# Point mutations in a minibinder against adenosylmethionine decarboxylase

The target is bacterial adenosylmethionine decarboxylase.

Target sequence: MDDTGYHYLIDAHVKHPTLLLDASRLKNIFAEALEGFSVLNFVDHKFGEGGGVTGLFLLAESHCSYHTYPESAYIAIDVFTCGREPSEIVPKLIDSLDCEHHVIRYQRRGTCAIPRALHGEPQAHCVEV

Starting minibinder: VSKPFVVYQQADTEAEVLREVRLFAADLKRDLGFSDAAAARIERQALEQIRQGKTEVALTVQN

Here is the predicted structure of the unmutated complex.
């Protein structure tokens, strides 16, 4: 059983910052993008009048979260999955949030992300594709 | 039908970045049905930037 995780980090400015105040609409946008995944639980919080929204979807061995900052038209998004590459979610979110500018970073996670080079020779039996 | 997008990947060395990009392209083929040509385009983008000395590469993801 491999422990590989697929982690997308999205930083975006949205065209319409009033969306970033709307907890219900944000939940619906993310739930729709996550349609192909098993959602186990969801929690969110709105930080007062005019404040941002934090939402977190617990998925089967995975998560998706967002934090909004309406004052700067900014949203931070994590998409972290195990066992299944989630990259199709990314353009759906960018489109549904009507993002103006964004940066998407990707990082592979798991035991293989921990470096071995600290102390010695690489293991000869590691095979790469 | 997915839209093309640009993703950034980073590692400490050029060899590590290339390894990570190859694994990423393989994951896209396995899980999302990307063609060999689409995977090859991703790898070529990484190789070109690595030849320029970069350890953070920008990859256009398009099937």
């Amino acid at each position: 059983m491999d422990d590989t995780g697929y982690h997308y980090l999205i930083d975006a400015h949205v065209k319409h910052p009033t969306l970033l105040l709307d907890a219900s609409r944000l939940k619906n946008i993310f739930a729709e993008a996550l349609e192909g995944f098993s959602v186990l639980n969801f929690v969110d919080h709105k930080f007062g009048e005019g404040g941002g929204v934090t939402g977190l979807f617990l998925l089967a061995e995975s998560h998706c979260s967002y934090h909004t900052y309406p004052e700067s038209a900014y949203i931070a998004i994590d998409v972290f999955t195990c066992g299944r590459e989630p990259s199709e979610i990314v353009p759906k979110l960018i489109d549904s949030l009507d993002c103006e500018h964004h940066v998407i970073r990707y990082q592979r996670r798991g035991t293989c992300a921990i470096p071995r080079a600290l102390h010695g020779e690489p293991q000869a039996h590691c095979v790469e594709v | 039908v997915s839209k093309p997008f640009v993703v950034y990947q980073q590692a400490d060395t050029e060899a590590e970045v290339l390894r990570e990009v190859r694994l990423f392209a393989a994951d896209l083929k396995r899980d999302l049905g990307f063609s060999d040509a689409a995977a090859a385009r991703i790898e070529r983008q990484a190789l070109e930037q690595i030849r320029q000395g970069k350890t953070e590469v920008a990859l256009t993801v398009q099937n």

All structures and binding outcomes here are computed predictions, with no affinity measurements behind them.

## 1. Mutant D27->E

D27, on the binder's first helix, rests against target Y6 and forms a salt bridge with target R108. With D27->E, the design ranks about the same, and the starting sequence remains the working design.

The longer glutamate keeps the Y6 contact and hydrogen-bonds to target Y106, but gives up the salt bridge and approaches the like charge of target E85. Binder E20 pairs with R108 instead, while binder R19 comes unfavorably near that arginine. These gains and losses may simply cancel.

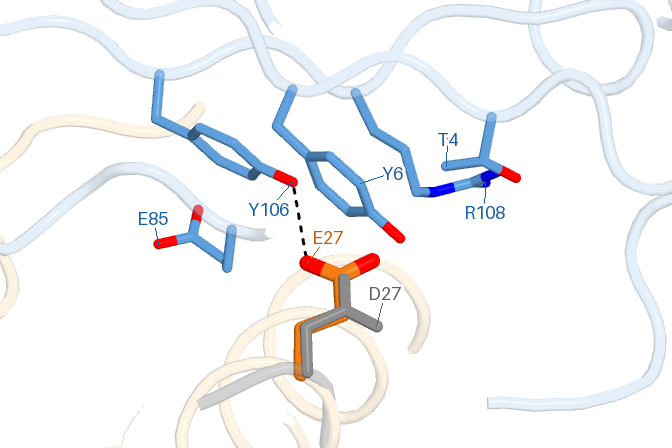
D27->E among target Y6, E85, Y106 and R108, with the old side chain gray, the new one orange and target residues blue. The close-ups each come from a single predicted structure, whose polar contacts are dashed; the description keeps to bonds found in a majority of the models.

## 2. Mutant R30->Y

Further along the helix, binder R30 makes a hydrogen bond to target Y6. R30->Y gives a far poorer predicted binder and is set aside.

The mutant cannot be placed reliably on the target, so its contacts are unknown. A rigid phenol may be unable to reproduce a bond made by arginine's long, flexible side chain.

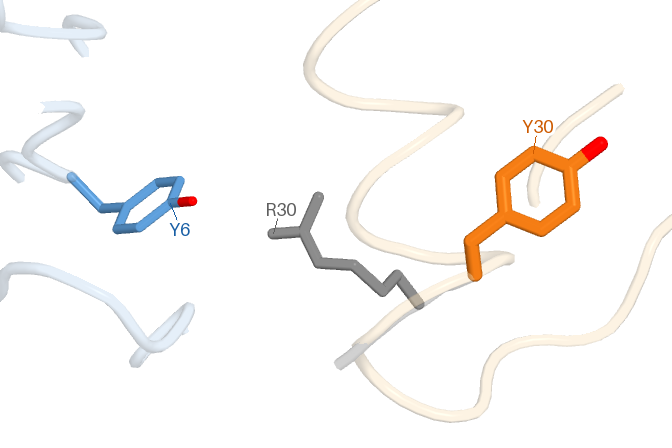
R30->Y beside target Y6, overlaid on the working design's pose.

## 3. Mutant Q62->A

Q62 lies in the binder's C-terminal loop and has no lasting contact with the target. The Q62->A mutant ranks higher and becomes the working design.

Alanine makes no consistent contact either, so the interface offers no explanation for the gain.

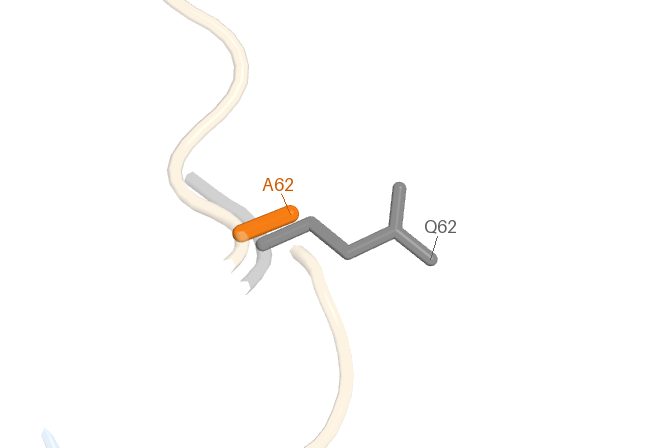
Q62->A, with no target residue near enough to draw.

## 4. Mutant F24->Y

From the first helix, binder F24 lays its ring against target Y106. After F24->Y, the design ranks much lower, and phenylalanine stays.

No dependable model of the complex emerges. The only addition is a hydroxyl, which suggests that this site lacks either room for it or a hydrogen-bond partner to offset its burial.

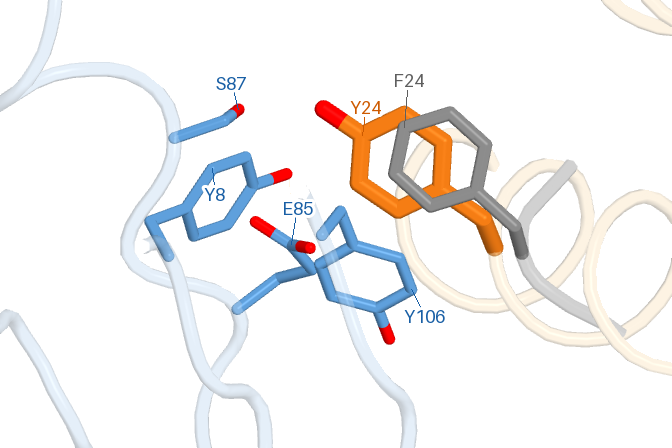
F24->Y overlaid on the working design's pose, with target Y8, E85, S87 and Y106.

## 5. Mutant R19->I

Binder R19, early in the first helix, only grazes target C112. R19->I leaves the ranking essentially unchanged and is not adopted.

Isoleucine finds no persistent partner on the target. Since removing a positive charge matters so little, this position probably lies outside the functional interface.

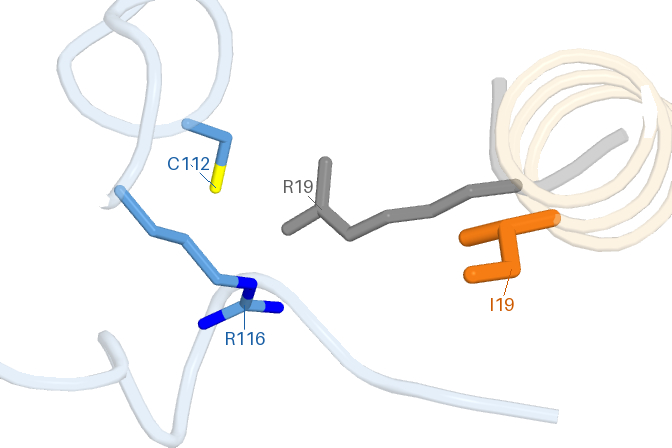
R19->I near target C112 and R116.

## 6. Mutant S2->D

In the binder's N-terminal loop, S2 brushes target S87, E88 and P91. The S2->D mutant is about as good a predicted binder as the working design, which is retained.

Aspartate loses even these faint contacts. They apparently contribute little, and a carboxylate at this edge can presumably stay in solvent, away from target E88.

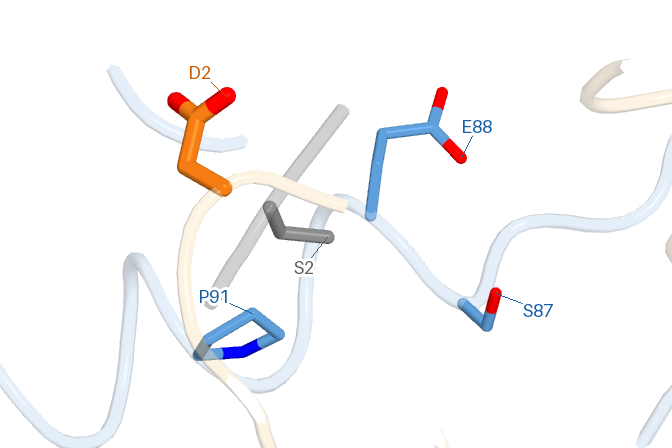
S2->D alongside target S87, E88 and P91.

## 7. Mutant V7->F

V7, on the binder's first strand, nestles against target Y8, I104, R105 and Y106. V7->F produces a much poorer predicted binder, so valine is kept.

The binding position becomes uncertain, and crowding is the likely cause. Valine is compact and well suited to a strand, whereas a phenyl ring in so enclosed a site could push the binder's strand away from the target's.

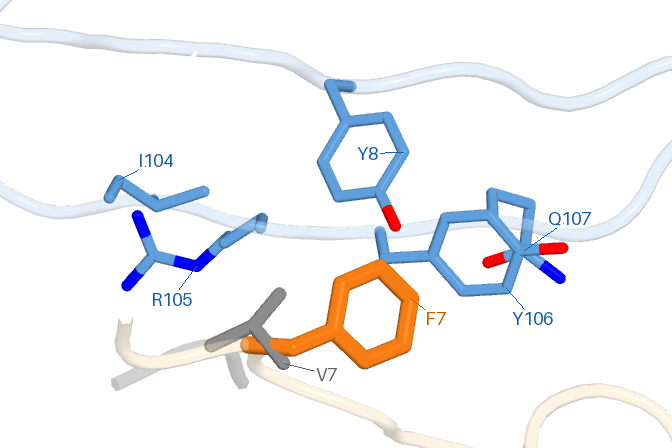
V7->F superimposed on the working design's pose, among target Y8 and I104 to Q107.

## 8. Mutant E16->Y

E16 sits near the beginning of the binder's first helix, without a regular partner on the target. The ranking falls far lower with E16->Y, and the mutation is discarded.

The mutant has no well-defined placement, and no known contact accounts for this. Losing an acid near the helix's N-terminus might unsettle the binder itself, but that is conjecture.

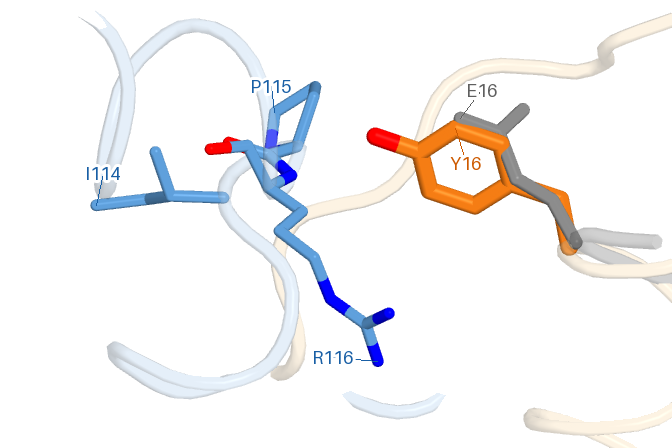
E16->Y overlaid on the working design's pose, near target I114, P115 and R116.

## 9. Mutant Y8->L

The binder's Y8, in the first strand, leans on target V103, while its backbone hydrogen-bonds to the backbones of target I104 and Y106. Y8->L ranks far lower and is not carried forward.

Leucine touches V103 and R105 of the target and keeps the bond to I104, but the bond to Y106 disappears. Tyrosine favors strands more than leucine does, and may help hold the backbone in the shape needed to pair with the target's sheet.

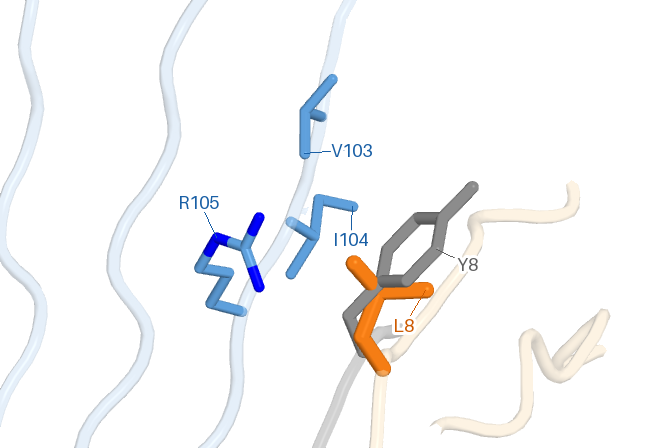
Y8->L against target V103, I104 and R105.

## 10. Mutant R30->Y, with A62 present

In the current working design, binder R30 still bonds to target Y6 and also lies near the positive charge of target R108. Here R30->Y is a poorer predicted binder, and arginine remains.

Tyrosine merely skims target V129, leaving binder D31 to hydrogen-bond with Y6. Neither that replacement bond nor the removal of a like charge seems to compensate for losing the arginine.

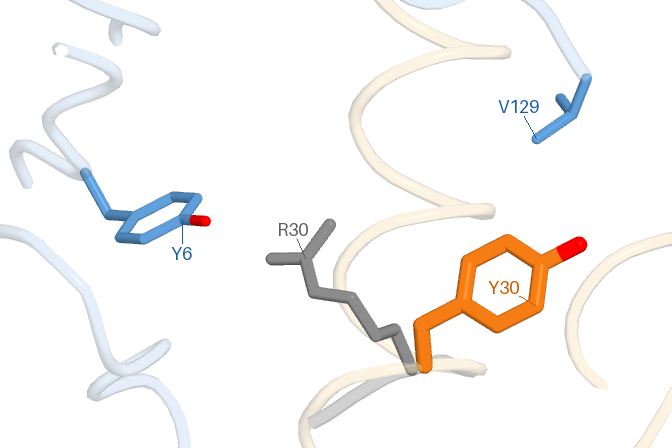
R30->Y with target Y6 and V129.

## 11. Mutant F5->Y

F5, on the binder's first strand, fits among target Y8, S87, V90, P91 and I104, where a target helix meets the sheet. With F5->Y the design ranks lower, so the working design stands.

Tyrosine retains only P91 and I104, and binder V7 loses touch with target R105. The hydroxyl probably keeps the ring from seating in this largely nonpolar pocket, disturbing the neighboring stretch of strand as well.

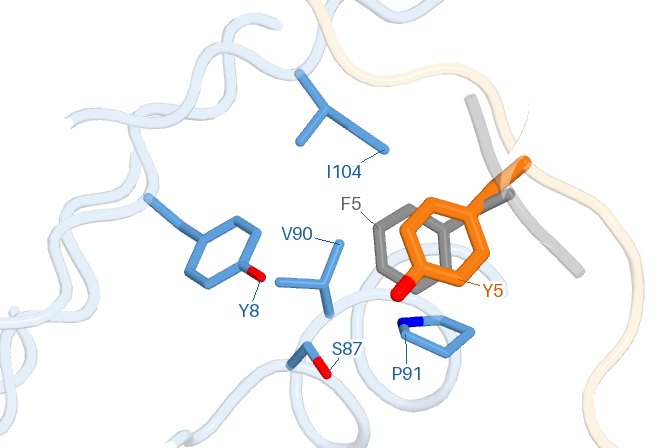
F5->Y among target Y8, S87, V90, P91 and I104.

## 12. Mutant L32->Q

At the end of the binder's first helix, L32 lies against target E85. L32->Q yields a far better predicted binder and is taken as the new working design.

Glutamine hydrogen-bonds to the backbone of target E85 and to target E88. Nearby, binder D27 gains contact with E85 and binder D31 with target R84, while binder L28 leaves E85. A neutral amide likely suits this acidic patch because it can donate hydrogen bonds, which leucine's side chain cannot, without adding negative charge.

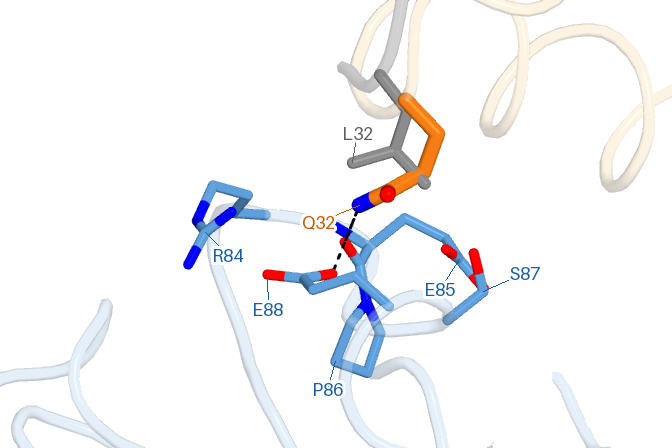
L32->Q beside target R84, E85, P86, S87 and E88.

## 13. Mutant R30->Y, with Q32 and A62 present

With Q32 in place, binder R30 keeps its bond to target Y6 and its proximity to target R108. On this background, R30->Y ranks lower and is dropped.

Tyrosine holds no stable contact. Binder D31 again turns to Y6, now abandoning target R84 and its bond to the E85 backbone. Binder D27 also leaves E85, although binder Q32 settles against it. By occupying Y6, arginine may leave D31 free to engage the target's loop.

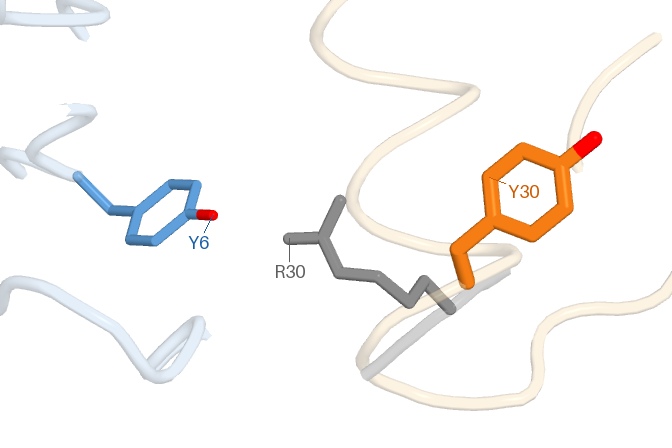
R30->Y next to target Y6.

## 14. Mutant V17->A

V17 belongs to the binder's first helix and does not consistently reach the target. V17->A is a better predicted binder, and the working design now includes it.

Alanine also stays clear of the target, and the contact gained is a distant one, between binder V1 and target S87. Alanine favors helices more than β-branched valine does, so a steadier helix is a plausible, indirect explanation.

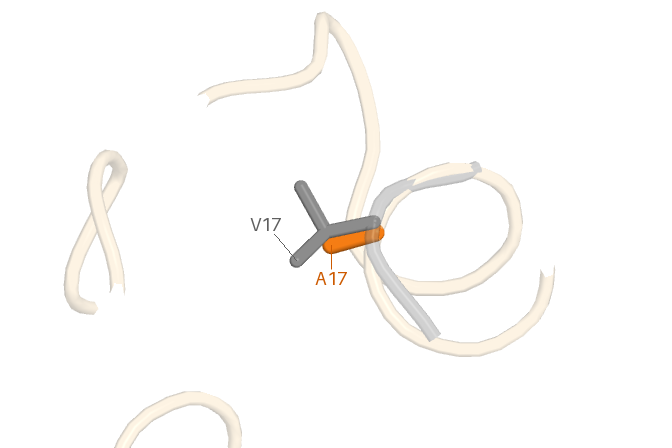
V17->A, with no target residue within drawing range.

## 15. Mutant D31->S

Binder D31, late in the first helix, sits against target R84 and E85 and hydrogen-bonds to the E85 backbone. D31->S ranks much lower and is rejected.

Serine scarcely reaches E85. Binder D27 loses both its E85 contact and its salt bridge to target R108, which pairs with binder E20 instead. Aspartate's reach and charge thus appear to anchor this end of the helix and keep its neighbors in position.

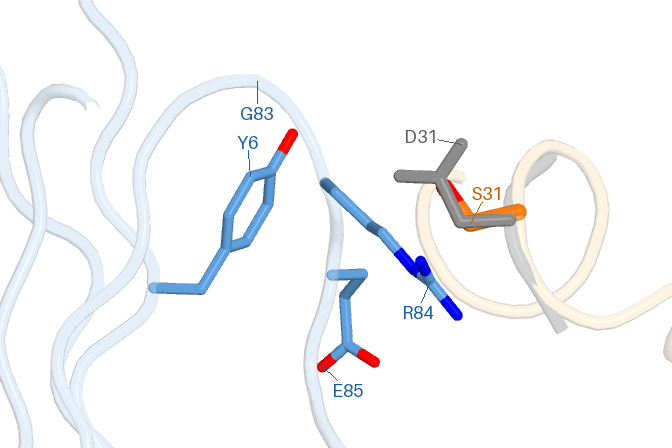
D31->S with target Y6, G83, R84 and E85.

## 16. Mutant V1->I

V1, at the binder's N-terminus, rests on target S87. A poorer predicted binder results from V1->I, and valine is retained.

Isoleucine touches the same serine and gains no new partner. The contacts do not explain the decline.

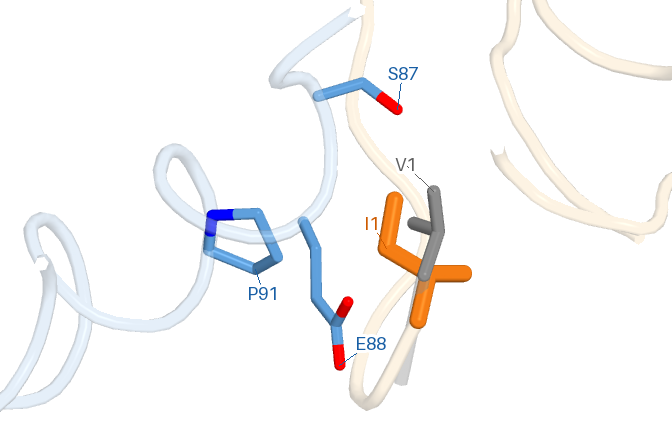
V1->I near target S87, E88 and P91.

## 17. Mutant R30->A

Binder R30 continues to hydrogen-bond with target Y6 in the working design. The R30->A mutant ranks lower, leaving the working design unchanged.

Alanine is too short to maintain any target contact. Because both a small side chain and a bulky aromatic one fare worse, the likeliest common cause is loss of arginine's bond to Y6, rather than size alone.

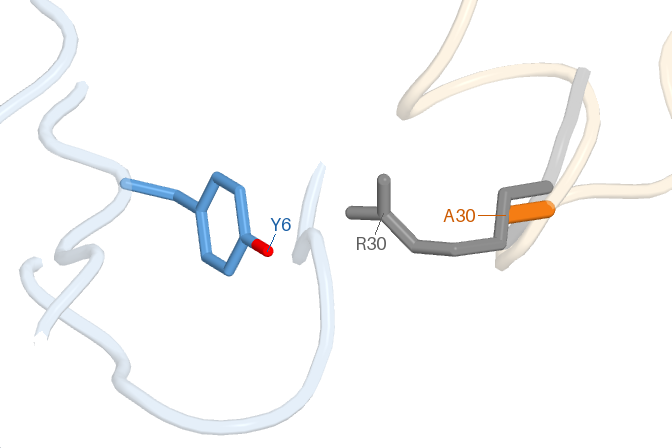
R30->A beside target Y6.

## The resulting design and what the target favors

The best design carries Q62->A, L32->Q and V17->A. It is a far better predicted binder than the starting sequence, and its interface is modelled with confidence.

Final sequence: VSKPFVVYQQADTEAEALREVRLFAADLKRDQGFSDAAAARIERQALEQIRQGKTEVALTVAN

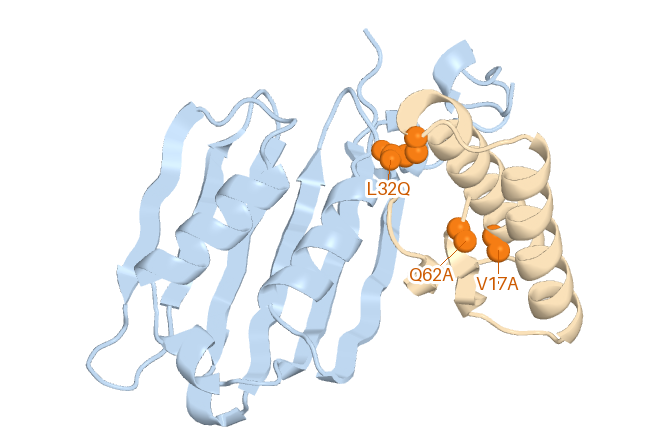
The final complex, with the target pale blue, the binder pale orange and the mutated side chains as orange spheres.

The predictions favor a binder strand paired with the target's sheet at I104 and Y106. That strand does best with phenylalanine at position 5 in the nonpolar pocket, compact valine at 7, and tyrosine at 8, whose backbone makes the pairing bonds. On the helix, phenylalanine at 24 covers target Y106.

The other side of the interface favors polar residues with the appropriate reach. Binder D27 pairs with target R108, though glutamate is tolerated at 27. Binder R30 bonds to target Y6, binder D31 holds the loop at target R84 and E85, and binder Q32, the source of the largest gain, bonds to target E85 and E88. Away from the interface, alanine is favored at binder positions 17 and 62, while positions 2 and 19 accept the substitutions tried.

The predictions argue against adding hydroxyls to binder F5 or F24, enlarging V7, putting leucine at 8, shortening D31, or exchanging R30 for tyrosine or alanine. They also disfavor tyrosine at 16 and isoleucine at 1, a reminder that peripheral positions are not always free to vary.